Q: The target is a STAS/SEC14 domain-containing protein from Anaerolineae: METSYLYPKNMTIVTDCFRHGWTAYGDEPILIVELDAVDRHTIEQWLAFTIDLRSNWPDAAKPIYSIMDLSKNDVSMTHLAQKGVHDLSQYNPDLITHTGLVTQQSVLGTILNTTTTLLSRTMKTFNIRVFNNHDKAFQWLVGLMEQNQH

The starting nanobody, numbered sequentially along the chain, is: QVQLVESGGGLVQAGGSLRLSCAASRRLSFIDAMAWFRQAPGKEREFVAKIDLGDDSTTYGDSVKGRFTISRDNAEYLVYLQMDSLKPEDTAVYYCAASLVSEYATSPRAYQYWGQGTQVTVSS

A model of the two together, with the target as the first chain:
Amino acid sequence: METSYLYPKNMTIVTDCFRHGWTAYGDEPILIVELDAVDRHTIEQWLAFTIDLRSNWPDAAKPIYSIMDLSKNDVSMTHLAQKGVHDLSQYNPDLITHTGLVTQQSVLGTILNTTTTLLSRTMKTFNIRVFNNHDKAFQWLVGLMEQNQH
Amino acid sequence: QVQLVESGGGLVQAGGSLRLSCAASRRLSFIDAMAWFRQAPGKEREFVAKIDLGDDSTTYGDSVKGRFTISRDNAEYLVYLQMDSLKPEDTAVYYCAASLVSEYATSPRAYQYWGQGTQVTVSS
């Protein structure tokens, strides 16, 4: 039963609206990103961090597993997410990422899920799904990790 | 391309001291812990010491508690292992390692970045 999702012990605060840290499942790290806003500055800082992470990822054969928490955000980041995924794909292009997006808005979540599913089909190394809470996103990532271990 | 580089290894008599250093070739803002492991010939890699880069908390393997001290220099991403009261059993290649996640970090499998190692030999 346990709490499968643990908030990161150490969070790095980049700005008032952007912080990141790591939790884990077994020996597998899981990146946690919290974005409270999607303004230009916040997205630029998030892109800079993500480019650095991708460029220095130790083994392209190992996927990045992440949860991106947008639950404090009133605004859809569909346009910014599409641009961000395109820009990021140029850094370590064979690296597979699995990202759970967490949002509180059910109607917006349905629109985001459709948009991110279509984007994932055209940018095959970015697998993005939308959830309404962290535990569901975490369990989805755990399922992927367990499949990948075979 | 990030490299961890160990230095300070060598030959020392039993009862002596040695200080190892580990430096990253560039800053990695997403690293949460750094550690030392060691491997003697014919043995598996053994956890020696870890420091959490967020709060400086430390963890030691049972065989080195009270004799070894891990520390760091915040300004340089430099990690040190002070080894006192050395024994012939401490003879091994010592590896620096870094992990994205501080918890669960006593297993080699929890570490994503590794140095090439430095030899420590303790003679009788």

A: All structures here are modelled, and effects on binding are predicted from those models rather than measured.

Q: What's S57P likely to do to binding?

A: Likely diminish it. In CDR2, S57 only grazes the target's K9, and proline makes no lasting contact. The binder's D55 also loses its salt bridge to K9, perhaps because proline constrains the loop. The starting design remains the reference, the best so far.

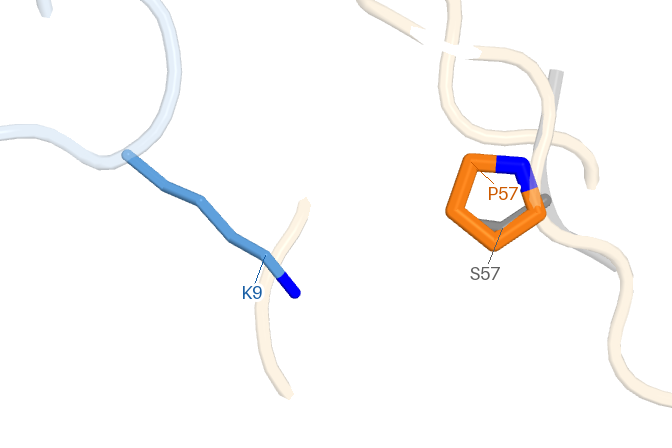
S57P near the target's K9, with the old side chain gray, the new one orange and target residues blue. Dashes in these pictures mark polar contacts in a single prediction; the discussion ignores those that don't recur across predictions.

Q: Could you let me know whether L100E is likely to hurt the interaction?

A: Yes, it likely hurts badly. L100, in CDR3, rests against the target's W22, P29 and W57. With glutamate, no reliable bound arrangement emerges, plausibly because burying a charge among those rings is costly.

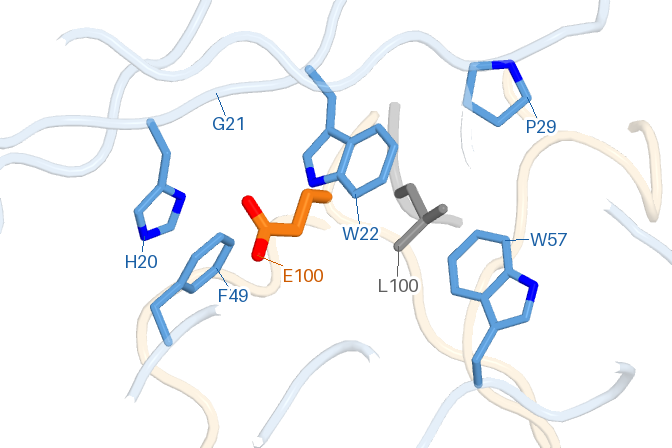
L100E with the target's H20, G21, W22, P29, F49 and W57.

Q: True or false: A110R would boost predicted affinity.

A: True, predicted affinity goes up. Alanine at this CDR3 position hardly reaches the target's D27. Arginine, long and positive, lies against that aspartate, forms a salt bridge with it and hydrogen-bonds to the backbone of the target's G26. This design becomes the reference.

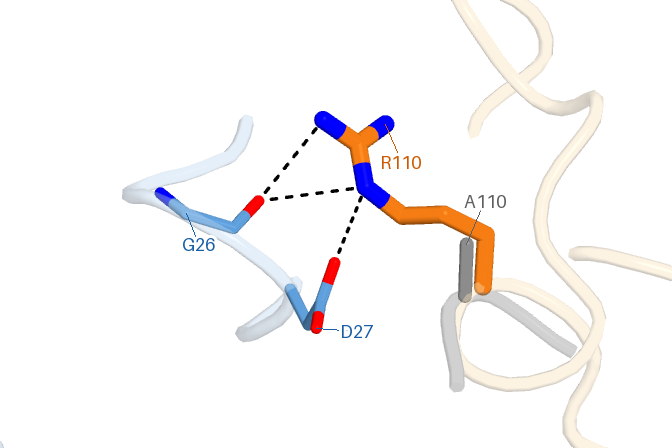
A110R beside the target's G26 and D27.

Q: Does L100F improve binding in the model?

A: No, it's predicted to be roughly neutral. Phenylalanine keeps leucine's contacts with the target's W22, P29 and W57 and extends to L53 and P58. The hydrophobic patch has room for a ring, but the wider contact brings no clear gain, so the reference keeps leucine.

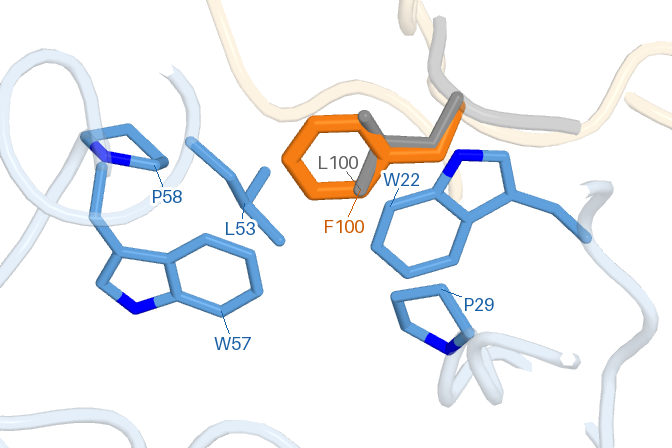
L100F among the target's W22, P29, L53, W57 and P58.

Q: Thinking about L100V. Worth it?

A: Not for binding; no real change is expected. The shorter valine holds the target's W22 and P29 but lets go of W57, which the binder's Q112 picks up. The binder also loses F30's backbone hydrogen bond to W22 and V101's contact with A24. Greasy character seems to matter more than exact size at 100.

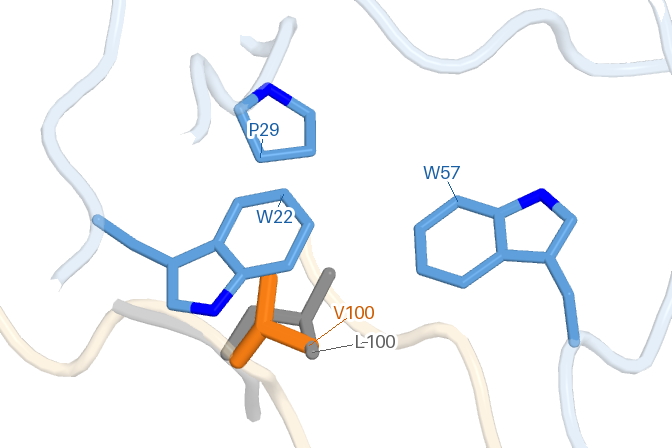
L100V with the target's W22, P29 and W57.

Q: Does Y113A confer improved recognition of the target?

A: No, recognition is predicted to worsen. This CDR3 tyrosine hydrogen-bonds to the backbone of the target's N56 and leans on P58; alanine does neither. The binder's F30 also slips off the target's F49 and D52. New contacts, from the binder's R26 to N56 and V101 to T23, apparently don't compensate.

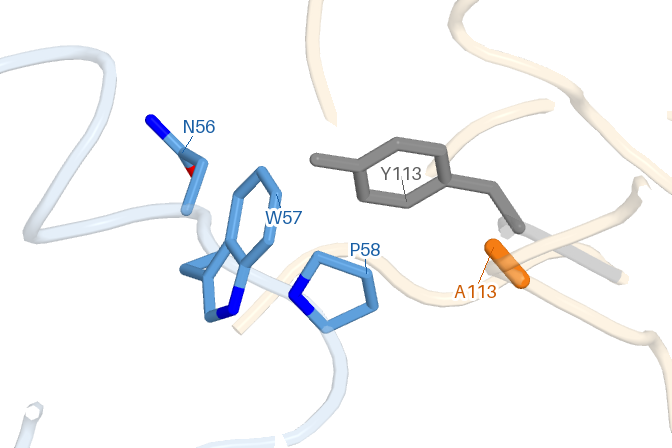
Y113A near the target's N56, W57 and P58.

Q: What's R110I likely to do to binding?

A: Likely diminish it sharply. Isoleucine still touches the target's D27 but cannot make arginine's salt bridge there or its hydrogen bond to G26. Those losses may contribute, as may isoleucine's branching close to the backbone; one substitution cannot separate the two.

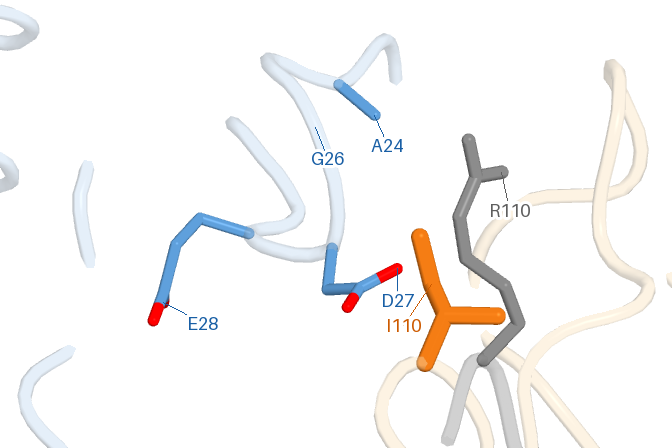
R110I with the target's A24, G26, D27 and E28.

Q: Is S29T likely to hurt the interaction?

A: No, it probably stays the same. In CDR1, S29 brushes the target's T12, H20, F49 and D52. Threonine keeps the hydroxyl and similarly light contacts, minus F49, while the binder's V101 gains contact with T23. The reference stands.

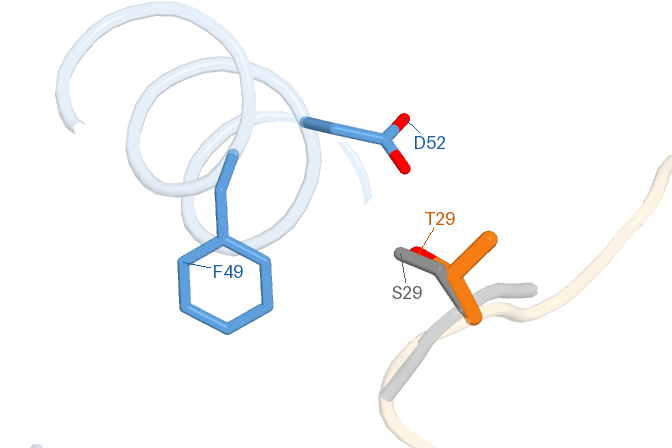
S29T near the target's F49 and D52.

Q: True or false: G54R+L100F+R109A would boost predicted affinity.

A: True, predicted affinity rises, and this becomes the reference. In CDR2, glycine barely meets the target's N10, whereas R54 lies against it and hydrogen-bonds to its backbone. F100 again adds the target's L53 and P58. Binder position 109, in CDR3, only skims D27 before and after.

Elsewhere, the binder's Q1, S29 and D55 gain hydrogen bonds to the target's N56, D52 and N10, respectively. The binder's D32 leaves N10, and its own D52 loses a salt bridge to K9. L100F alone looked neutral, so R54 is a tempting explanation, but no design isolates it.

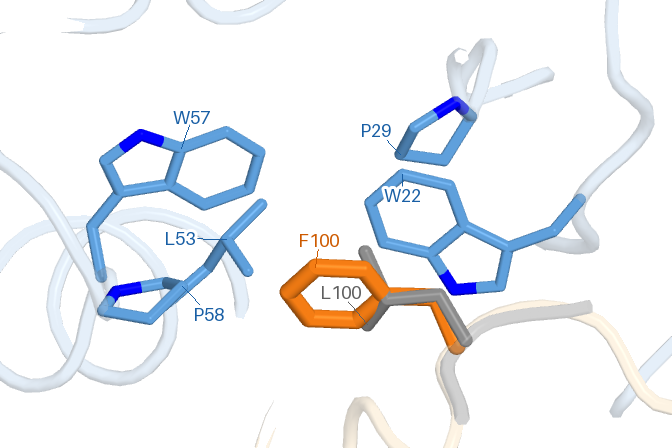
L100F, part of this design, with the target's W22, P29, L53, W57 and P58.

Q: Does D32F improve binding in the model?

A: No, predicted binding gets much worse. D32, in CDR1, sits lightly against the target's T12, G21 and W22. Phenylalanine also grazes N10 but settles nowhere. The binder's S29 and D55 lose their hydrogen bonds, and its F30 leaves the target's N56, although L28 gains that contact. The bulky ring may be unsettling its neighbours.

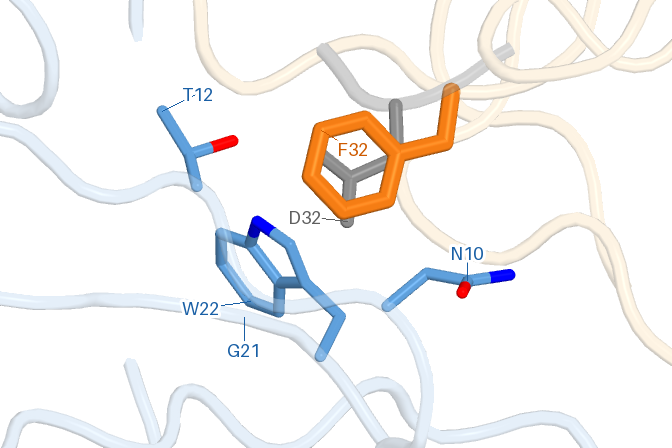
D32F with the target's N10, T12, G21 and W22.

Q: Thinking about going back with F100L. Worth it?

A: Not for binding; little change is expected. Leucine gives up the target's L53 and P58 but retains W22, P29 and W57. Surrounding contacts shift both ways: the binder's D32 gains a hydrogen bond to W22's backbone, for instance, while Q1 loses its bond to N56. This suggests phenylalanine isn't what sustains the previous gain, though it stays in the reference.

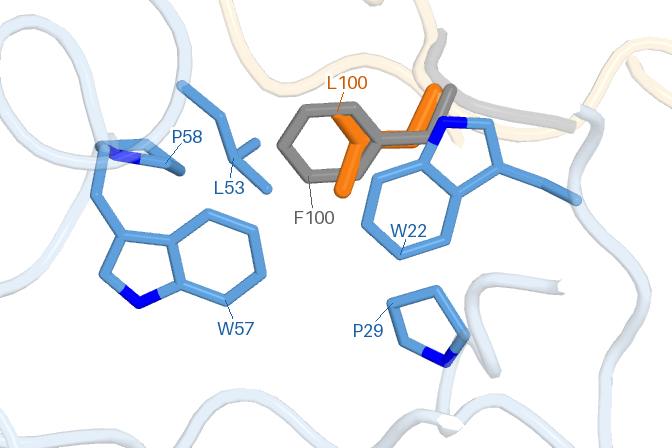
F100L among the target's W22, P29, L53, W57 and P58.

Q: Does S29F+F30W+R54H confer improved recognition?

A: No, predicted recognition worsens greatly, with no dependable docking. In the reference, S29 hydrogen-bonds to the target's D52, and R54 holds N10. F30 bonds through its backbone to the target's W22 and nestles against F49, D52, L53 and N56. Enlarging adjacent CDR1 residues could crowd that surface, and histidine lacks arginine's reach, but the blame can't be apportioned.

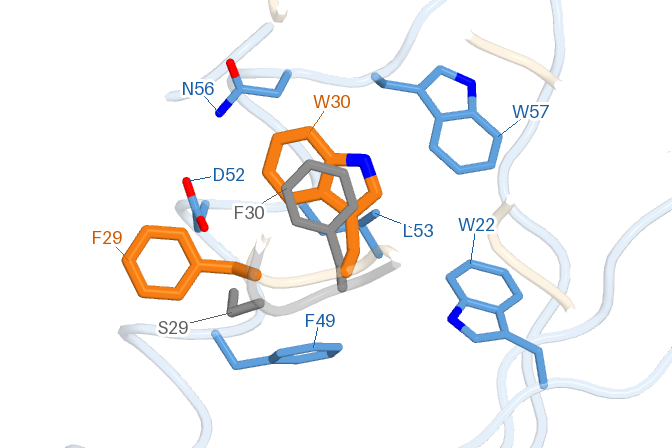
F30W and S29F, laid onto the earlier design's pose, with the target's W22, F49, D52, L53, N56 and W57.

Q: What's R110K likely to do to binding?

A: Likely very little. Lysine, also long and positive, preserves the salt bridge to the target's D27. It packs less against that residue but hydrogen-bonds to G26's backbone. The reference keeps arginine.

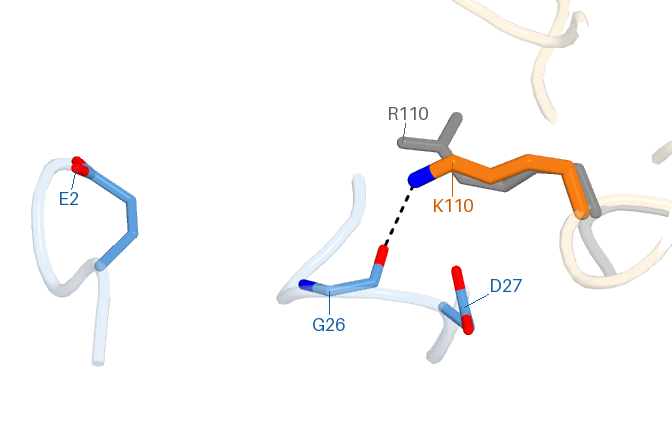
R110K with the target's E2, G26 and D27.

Q: Could you tell me whether F30W+F100G+V101H is likely to hurt the interaction?

A: Yes, it likely hurts severely, and the model finds no convincing complex. The binder's F30 covers the target's helix around L53, while F100 and its CDR3 neighbour V101 share W22 and P29. Glycine removes a hydrophobic side chain, histidine adds polarity and tryptophan adds bulk. Any of these could be responsible.

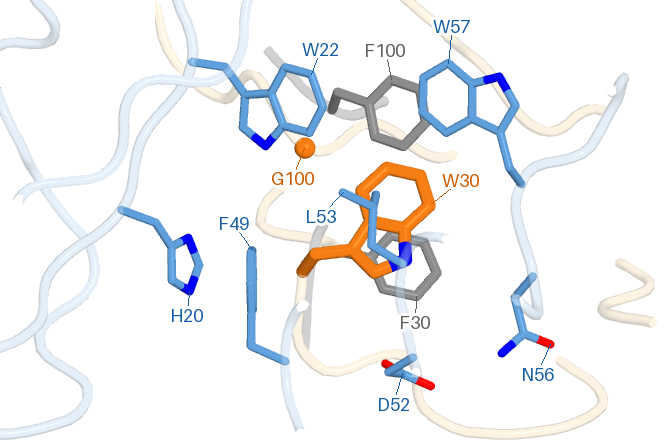
F30W and F100G with the target's H20, W22, F49, D52, L53, N56 and W57.

Q: True or false: Y113V would boost predicted affinity.

A: False; predicted affinity drops steeply. Valine keeps contact with the target's P58 but loses the hydrogen bond to N56's backbone. The binder's F100 also comes away from L53, and its Q112 from P58. Together with the alanine result, this suggests the site wants tyrosine's reach, ring or hydroxyl.

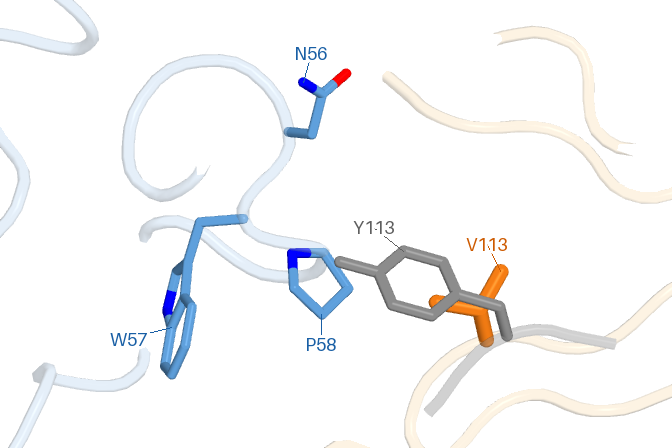
Y113V near the target's N56, W57 and P58.

Q: Does R110L improve binding in the model?

A: No, it's predicted to be roughly neutral, so arginine stays. Leucine rests on the target's D27 without a salt bridge, and the binder's E103 gains contact with K9. Positive charge therefore looks dispensable in this reference. Isoleucine made the same D27 contact in an earlier reference and fared far worse; shape or background may matter, but the contacts don't settle it.

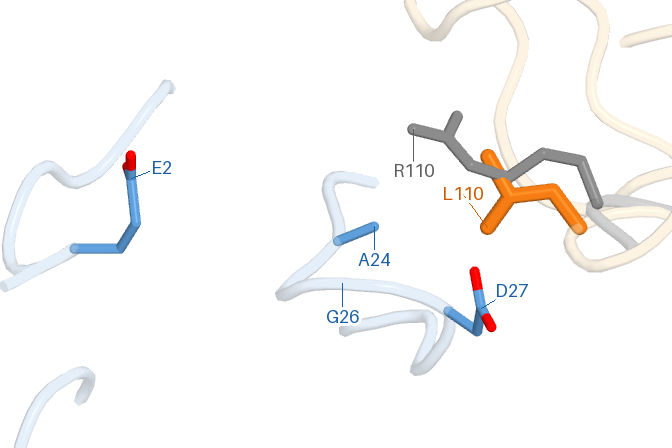
R110L with the target's E2, A24, G26 and D27.

Q: Thinking about A105S. Worth it?

A: Probably, yes. A gain in binding is predicted, making this the reference. Neither alanine nor serine at this CDR3 position touches the target consistently, so contacts don't explain the gain. The hydroxyl might influence the loop's shape, but that is conjecture.

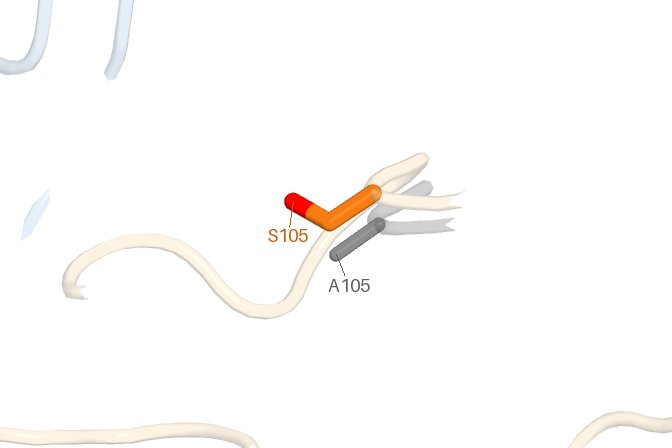
A105S, with no target residue close enough to be drawn.

Q: Does V101Y confer improved recognition?

A: No, recognition is predicted to worsen markedly. Tyrosine meets the same target residues as valine: W22, A24 and P29. The binder's S29 gains a backbone hydrogen bond to the target's D52, but its A109 leaves D27 and its R110 loses the bond to G26. The larger ring may push that part of CDR3 away.

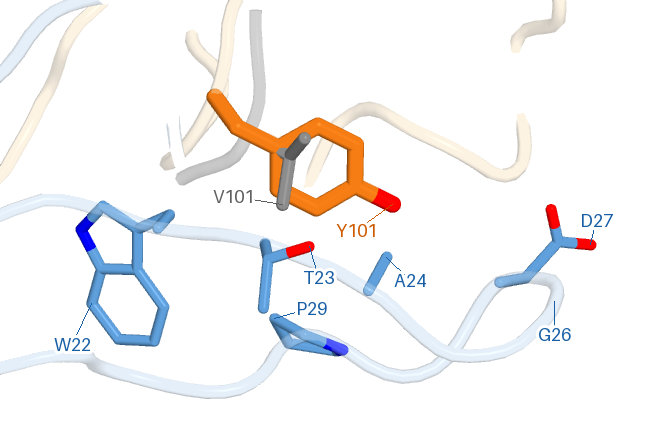
V101Y with the target's W22, T23, A24, G26, D27 and P29.

Q: Which design comes out best overall?

A: The one carrying G54R+L100F+A105S+R109A+A110R, predicted to bind far better than the start, with a confidently modelled interface: QVQLVESGGGLVQAGGSLRLSCAASRRLSFIDAMAWFRQAPGKEREFVAKIDLRDDSTTYGDSVKGRFTISRDNAEYLVYLQMDSLKPEDTAVYYCAASFVSEYSTSPARYQYWGQGTQVTVSS

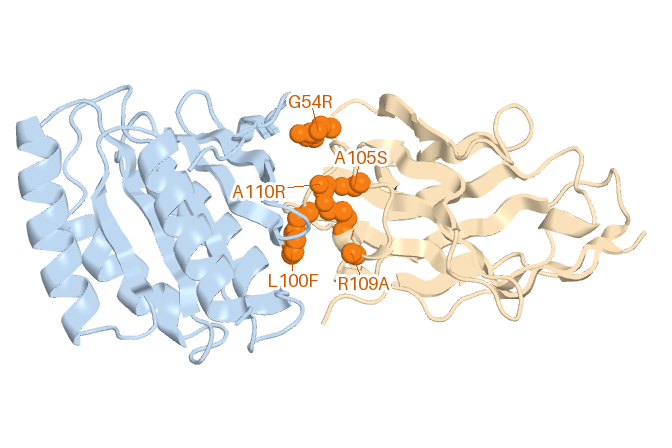
The whole final complex, with the target pale blue, the binder pale orange and side chains that differ from the start as orange spheres.

Q: What does this target want from a binder?

A: The predictions favor hydrophobic cover for the target's W22, P29 and W57: phenylalanine, leucine or valine at binder position 100, beside a compact valine at 101. They favor tyrosine at 113, reaching the target's N56 and P58. The binder's F30 lies against the neighbouring helix, though it is never changed alone.

Around the edges, they favor arginine at binder position 110, facing the target's G26 and D27, with lysine or leucine tolerated. Serine at 105 is preferred for unclear reasons, and R54 against the target's N10 is supported only in combination.

They disfavor glutamate at binder position 100, bulky rings at 32 or 101, small replacements for Y113, proline at 57 and isoleucine at 110. Touching more of the target does not by itself improve predicted binding, and the disfavored edits often disturb contacts elsewhere.